A binder for this site on an archaeal KaiC-like domain-containing protein faces a mixed chemical problem. An exposed strand offers backbone hydrogen bonds, while hydrophobic and acidic side chains lie close together along it and on a nearby helix. All structures and binding outcomes here are predictions, with no experimental measurements behind them.

Target sequence: MDLSKTLQTNDIIICLLPAIGYNEAVSVLTSNFSGKPVCYVTLNKTSSAVAEMCARHNVDTKNFVFVDGVTPLISEENVHKHHFHVDSITSLVTLSSNIEQSIGGTSDCVVFDSLVNLCGSHSRIEVREFFIHLSGILRKKKYKGIFYITGKREEDQLIGGINNLSLLVDDLSSYTDLIIDVVPEE

Starting nanobody sequence: QVQLVESGGGSVQAGGSLRLSCAASGNTSSFPIMGWFRQGPGKEREGVASINFNDGSTYYTDSVKGRFTISQDNAKNTIYLQMNSLKPEDTAMYFCAGFSPLSWTGTRIRLKFYWGRGTQVTVSS

Modelled complex:
């Protein structure tokens, strides 16, 4: 099977990413979106930190729109016009609404960084229902959705807490077109 | 096992040129995406250039645009970095990196991310 054709024909993709080497792996994967209209949802670092990381790794974010779920928890004084700060990582309805508004004319791809960040304040069932809802919106609009799940590796397994990541991936897999499991070289 | 092997590093005066190459060896299929990273003294590792083997599209960090060219040899799983008009600030250890498929089971693709050991580029004024 041709990997490039497989990536082209899949709309909803989950990437399982290691914690060590994360920035480098993401930059290589995301280089295909450089300069393109992307809605980047960031829950693990501020949108400014994402933009800086992308710049250091040859990803042009000038046409990105950021949905930033971190900055309101740190500072409420720095609002950017292309950066939409969401107050309510604790409200998945509000989060999905903000994402939908951000893709409504400027973006044809959503990058969600990371579904793991929702697990601290939401049950696995709530995250699953959020994923189903958001991916349904993206499919209807003919948009691509790329969802990251990050954690540490033990042997060949991605671990984030006791068994949450393997159960989460299992829950999401039947609603997902492609799972890309990235293992770093030790 | 798969290995990425860089070559072509060395010392050159400012304004000079070098051509780096990175060959994938071992029992592997194609690498869908490969790239070059560099780490200068006291700095974090940064991306330099990448190439998508699928459509041949390329990306460059701003500081090297117009001076560096990444290219590929489709038959050999090899990428190159032609570095022209070199500056002292290009001095760094240059690393090749990429993904290689481990397994492919319909709706699940397992990729391993590989690094080369690096090749030193030194640009003197």
């Amino acid at each position: 099977m041709d990997l490039s054709k497989t990536l082209q024909t899949n709309d909803i993709i989950i990437c399982l990413l290691p914690a060590i080497g994360y920035n480098e792996a993401v930059s290589v994967l995301t280089s295909n979106f450089s300069g393109k209209p992307v809605c980047y949802v960031t829950l693990n670092k501020t949108s400014s930190a994402v933009a800086e990381m992308c710049a250091r790794h040859n990803v042009d974010t000038k046409n990105f729109v950021f949905v930033d779920g971190v900055t309101p928890l740190i500072s409420e004084e720095n609002v950017h016009k292309h950066h939409f700060h969401v107050d309510s990582i604790t409200s998945l309805v509000t989060l999905s609404s903000n994402i939908e508004q951000s893709i409504g004319g400027t973006s044809d791809c959503v990058v969600f960084d990371s579904l793991v960040n929702l697990c601290g304040s939401h049950s696995r069932i709530e995250v699953r229902e959020f994923f189903i809802h958001l991916s349904g919106i993206l499919r209807k609009k003919k948009y691509k959705g790329i969802f990251y799940i990050t954690g540490k590796r033990e042997e060949d397994q991605l671990i984030g807490g006791i068994n949450n990541l393997s159960l989460l991936v299992d829950d999401l897999s039947s609603y997902t077109d492609l799972i890309i499991d990235v293992v770093p070289e030790e | 096992q798969v290995q990425l092997v860089e070559s072509g590093g060395g010392s050159v005066q400012a304004g000079g040129s070098l051509r780096l190459s990175c060959a994938a060896s071992g029992n592997t299929s194609s690498f869908p995406i490969m790239g070059w990273f560099r780490q200068g003294p006291g700095k974090e590792r940064e991306g330099v250039a990448s190439i998508n083997f699928n459509d041949g599209s390329t990306y460059y960090t701003d500081s090297v645009k117009g001076r560096f060219t990444i290219s590929q040899d489709n038959a050999k799983n090899t990428i190159y970095l032609q570095m022209n008009s070199l500056k002292p600030e290009d001095t760094a250890m240059y690393f090749c990196a990429g993904f290689s498929p481990l397994s492919w089971t319909g709706t699940r693709i397992r990729l391993k991310f590989y690094w080369g050991r690096g090749t030193q580029v030194t640009v003197s004024s």

Residues are numbered sequentially along each chain, without an antibody numbering scheme. Initially, binder residues T107, I109, L111 and F113 in the CDR3 loop pair their backbone with the target stretch from I179 to E185. Binder I33 and F99 rest against helical target V28. Each round mutates the template, meaning the best nanobody so far, and mutations carry forward only when they improve on it.

## Round 1

Problem: What does R108D/K112S, which removes positive charge from CDR3, do?

Solution: Predicted affinity decreases sharply. In the template, R108 forms a salt bridge with target D181 and K112 lies against target E185. The variant cannot be placed reliably, plausibly because its new aspartate repels D181.

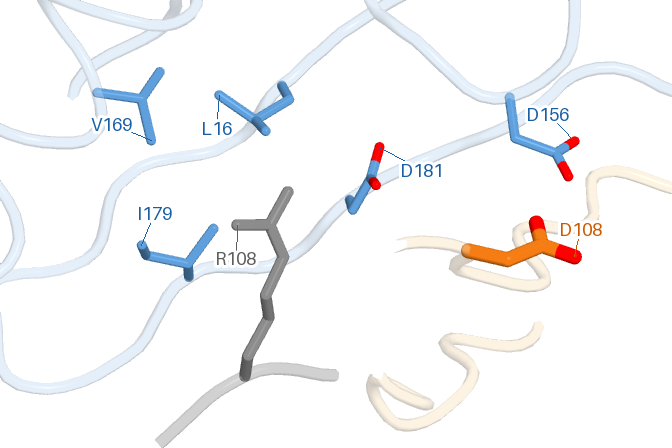
R108D is shown near target I179 and D181, with the old side chain gray, the new one orange and target residues blue. Each close-up shows one of several predicted models, with close polar atoms joined by dashes; only those that persist from model to model count as bonds in the text.

## Round 2

Problem: How does T107E/L111Y in CDR3 fare?

Solution: It scores far below the template, with no dependable binding orientation. T107 originally pairs with target I179, while L111 pairs with target D181 and V183 and contacts I180. Tyrosine may be too bulky here, or glutamate unwelcome near an acidic strand.

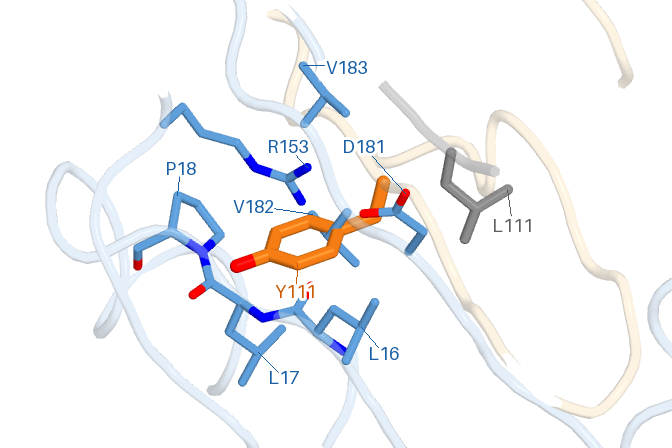
L111Y appears beside target D181, V182 and V183.

## Round 3

Problem: What follows from replacing CDR3 aromatics with W104R/F113P?

Solution: Computed binding goes down steeply, and the complex becomes uncertain. Template W104 touches target M1, and F113 makes backbone hydrogen bonds with target V183 and E185. Proline restricts the backbone and may distort the paired strand.

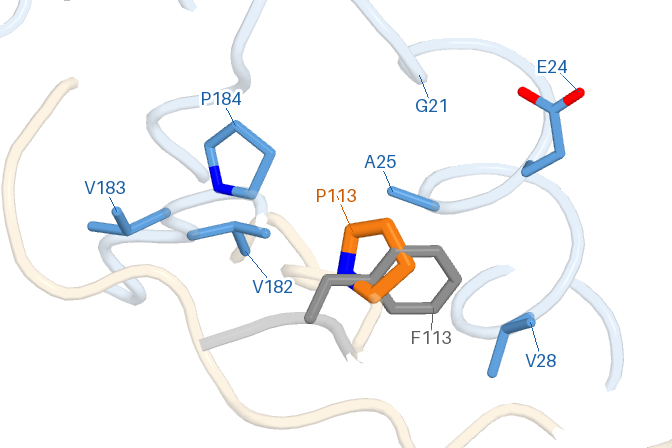
F113P is drawn with target E24, V183 and P184.

## Round 4

Problem: What is the effect of R110Y/L111N, at adjacent CDR3 positions?

Solution: The predicted effect is strongly negative, and no convincing complex emerges. The mutations remove the charge that pairs with target D181 and the leucine that covers target I180. Either loss could be responsible.

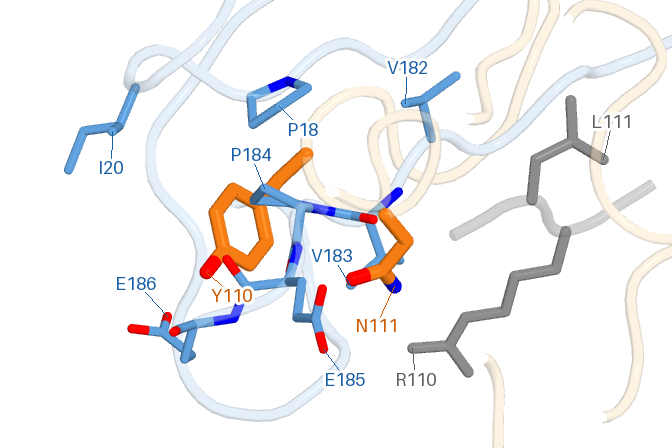
R110Y/L111N is shown with target V182, V183 and E185.

## Round 5

Problem: How does F113L/Y114W, at the end of CDR3, compare?

Solution: Predicted affinity is about unchanged, so the template stays. L113 only grazes target E24 and V183, without the earlier backbone bonds, and position 114 loses target E185. Binder T61 gains a backbone hydrogen bond to target N58, which may compensate.

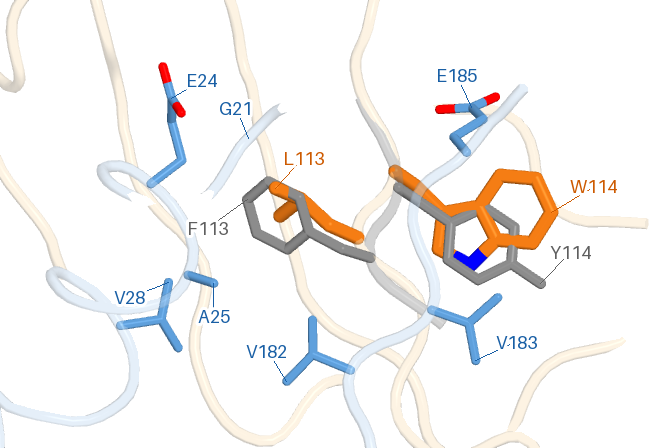
F113L/Y114W appears near target E24, V183 and E185.

## Round 6

Problem: What does S50G/Y59H/F113I do across CDR2 and CDR3?

Solution: The modelled interaction gets weaker. H59 lacks the tyrosine's hydrogen bond to target S31, and G50 gives up a marginal contact with target N58. I113 reaches target A25 and V182 but loses the backbone pairing, a trade that may contribute.

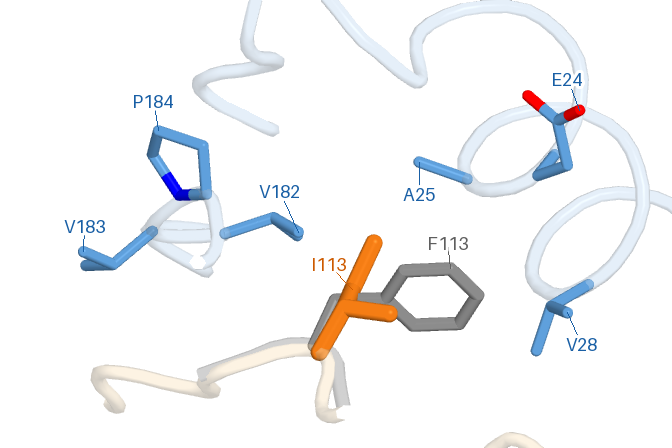
F113I is drawn among target E24, A25 and V182.

## Round 7

Problem: How does Y59F/W104Y/F113T, in the same loops, score?

Solution: It scores far below the template and has no trustworthy placement. F59 lacks the hydroxyl for bonding to target S31, Y104 offers target M1 a smaller ring, and T113 removes the ring lying against target E24. Their individual costs remain unresolved.

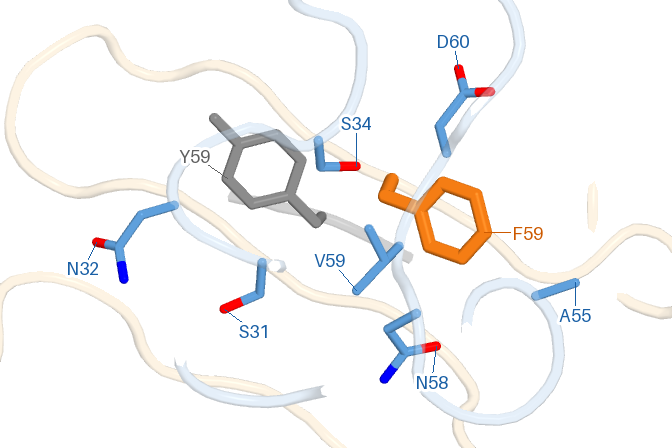
Y59F is shown with target S31, S34 and N58.

## Round 8

Problem: What happens with R110N/F113P in CDR3?

Solution: Predicted affinity decreases greatly, leaving the binding geometry undefined. Asparagine cannot keep the salt bridge to target D181, and proline may again disturb the strand beside target V183.

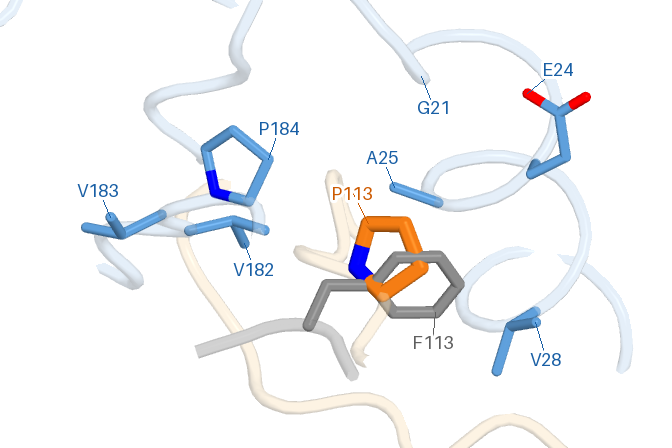
F113P appears alongside target E24, V182 and V183.

## Round 9

Problem: What does P32L/S100A, spanning CDR1 and CDR3, do?

Solution: Computed binding goes up, and this variant becomes the template. L32 contacts target L3 just as proline does, and neither serine nor alanine at 100 holds a steady contact. The contacts do not explain the gain, though hydrophobic fit or loop shape might.

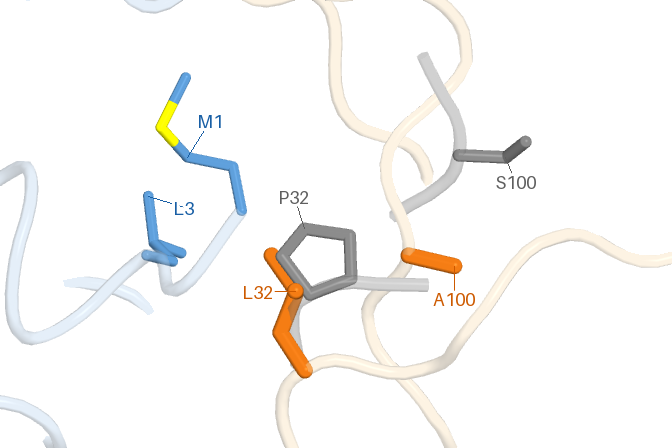
P32L/S100A is drawn with target M1 and L3.

## Round 10

Problem: What comes of enlarging CDR3 residues with G106M/L111F?

Solution: The modelled interaction gets much weaker, with no reliable arrangement of the chains. Template G106 just brushes target L178, and L111 sits against target I180. As in round 2, a ring at 111 may crowd the strand, although losing glycine's flexibility could also matter.

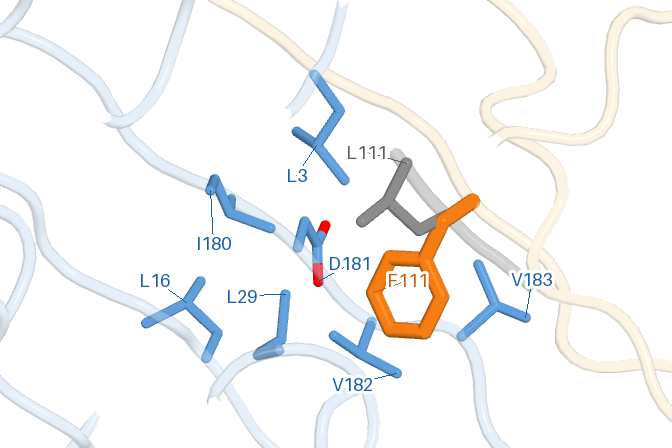
L111F is shown among target L29, I180 and V182.

## Round 11

Problem: How does redistributing the CDR3 aromatics through F99L/W104A/R108Y turn out?

Solution: Predicted affinity increases greatly, and all three mutations enter the template. Y108 lies against target I179 and D181, replacing the salt bridge to D181 with a hydrogen bond. Position 99 moves from target V28 and V182 to A25, and A104 gives up target M1 and T6.

The nanobody also shifts, bringing its L32 onto target V28, its I33 onto target E24 and its F37 onto target G21, while its E44 loses a salt bridge to target R56. Tyrosine plausibly suits a partly hydrophobic, partly polar patch, but no mutation can be credited alone.

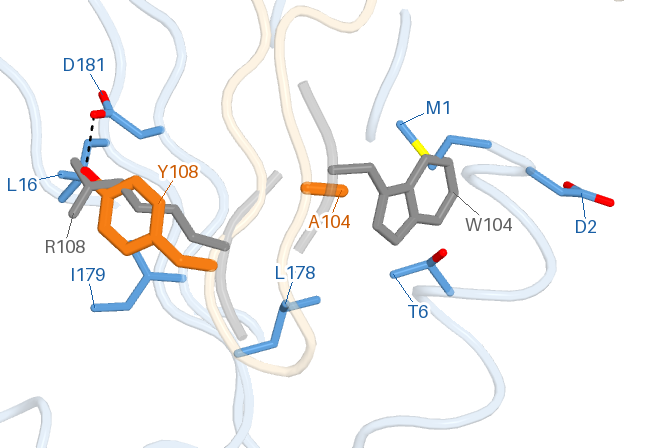
R108Y/W104A appears with target M1, T6, I179 and D181.

## Round 12

Problem: What is the effect of I109L/K112T in CDR3?

Solution: The predicted effect is positive, and both mutations carry forward. L109 keeps its backbone pairing and its contact with target M1, exchanging target T6 and L178 for I180. T112 replaces a salt bridge to target E186 with a hydrogen bond to that residue's backbone. Binder F113 and W115 gain contacts with target P184, suggesting a closer fit along the target's tail.

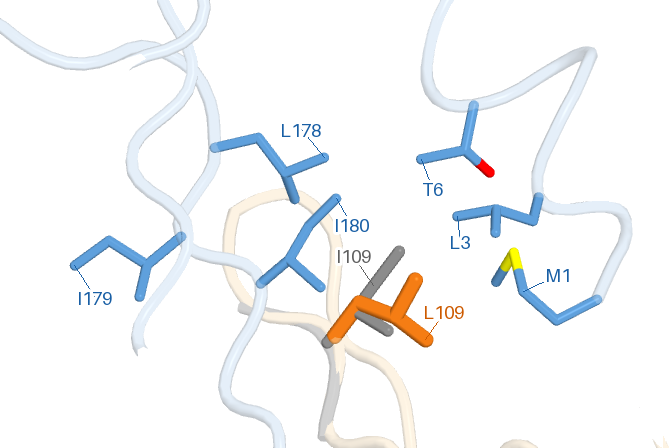
I109L is drawn beside target M1, L178 and I180.

## Round 13

Problem: How does S30T/Y59S/L99M, with a mutation in each CDR, fare?

Solution: Computed binding goes down markedly. In this template Y59 rests on target M53, R56 and H57, whereas serine only skims N58. M99 moves from target A25 to V28, and position 30 still has no steady contact. The nanobody shifts and its I33 loses target E24 and V28, perhaps because the tyrosine no longer braces it.

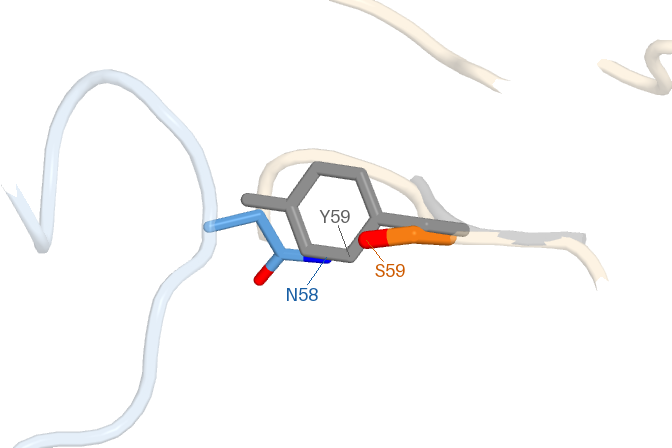
Y59S is shown with target N58.

## Round 14

Problem: What does a less polar CDR3, made by R110F/T112I/F113L, do?

Solution: It scores far below the template and docks differently. F110 trades the salt bridge with target D181 for hydrophobic contacts, I112 moves from target E186 to L178, and L113 pairs with target I179 instead of V183. The original polar side chains may help keep the strands in register.

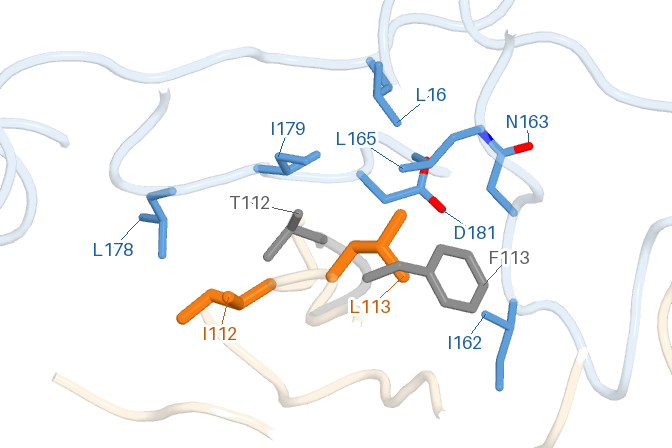
T112I/F113L appears near target L178, I179 and D181.

## Round 15

Problem: What follows from S50A/R110N in CDR2 and CDR3?

Solution: The predicted effect is heavily negative, and the nanobody finds no well-defined position. Template S50 has only slight contact with target E24, while R110 forms a salt bridge with target D181 and touches V183. Losing arginine is the likelier cause, though it is not tested alone.

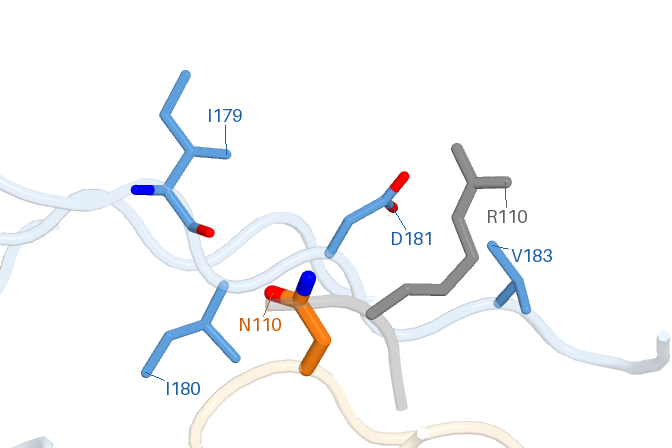
R110N is drawn with target D181 and V183.

## Round 16

Problem: How does I33L/S57L/T112M, spread over the three CDRs, compare?

Solution: Predicted affinity decreases. L33 retains target E24 and V28, but L57 and M112 lose hydrogen bonds to the backbones of target H57 and E186, respectively. Small hydroxyl side chains may suit these spots better than larger nonpolar ones.

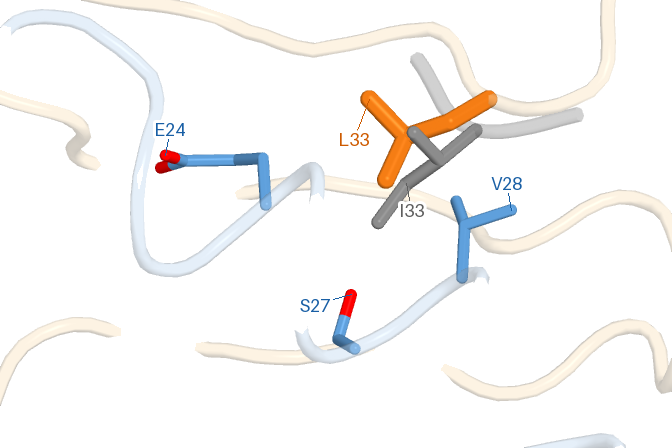
I33L is shown beside target E24, S27 and V28.

## Round 17

Problem: What does L32V/L111R do in CDR1 and CDR3?

Solution: The modelled interaction gets far weaker, and no credible complex results. Valine shortens a side chain that reaches target L3 and V28. Arginine puts a charge where leucine meets target I180 and V182, probably a poor match for that hydrophobic surface.

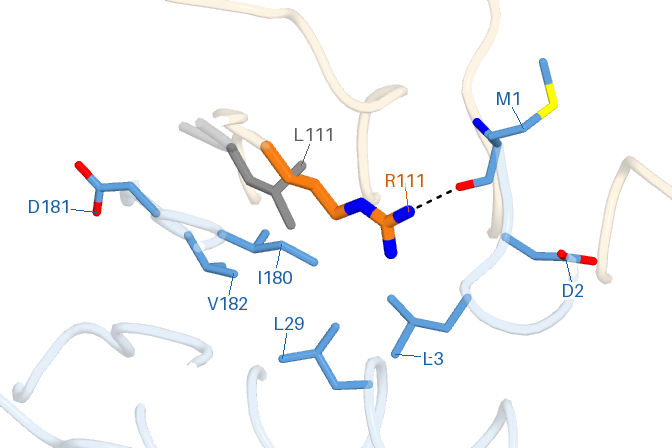
L111R appears among target L3, I180 and V182.

## What the predictions favor

The best design is the round 12 template, P32L/F99L/S100A/W104A/R108Y/I109L/K112T. It scores far above the start, and its interface is confidently predicted.

Final sequence: QVQLVESGGGSVQAGGSLRLSCAASGNTSSFLIMGWFRQGPGKEREGVASINFNDGSTYYTDSVKGRFTISQDNAKNTIYLQMNSLKPEDTAMYFCAGLAPLSATGTYLRLTFYWGRGTQVTVSS

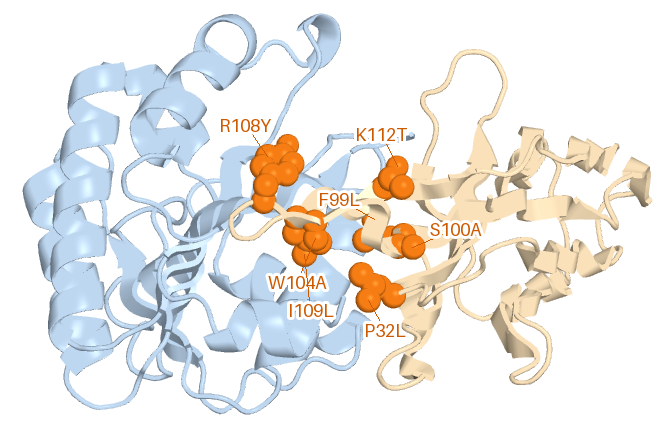
The whole final complex shows the target in pale blue and the binder in pale orange, with side chains that differ from the start as orange spheres.

The predictions favor a CDR3 strand whose positions 107, 109, 111 and 113 pair with the backbone of target I179, D181 and V183. Leucines at binder 109 and 111 cover the hydrophobic patch around target I180, while binder Y108 and R110 meet target D181 with a hydrogen bond and a salt bridge. Binder T112 offers a small polar group to the target's tail, beside the ring of binder F113.

Around that strand, the favored binder sets aliphatic L32, I33 and L99 and aromatic F37 and Y59 against the target's helices, and keeps a hydroxyl at 57. The predictions disfavor an acid at binder 108, loss of arginine at 110, aromatic or polar residues at 111, proline at 113 and replacement of tyrosine at 59. Because the mutations always come in groups, each of these single-position preferences remains an inference.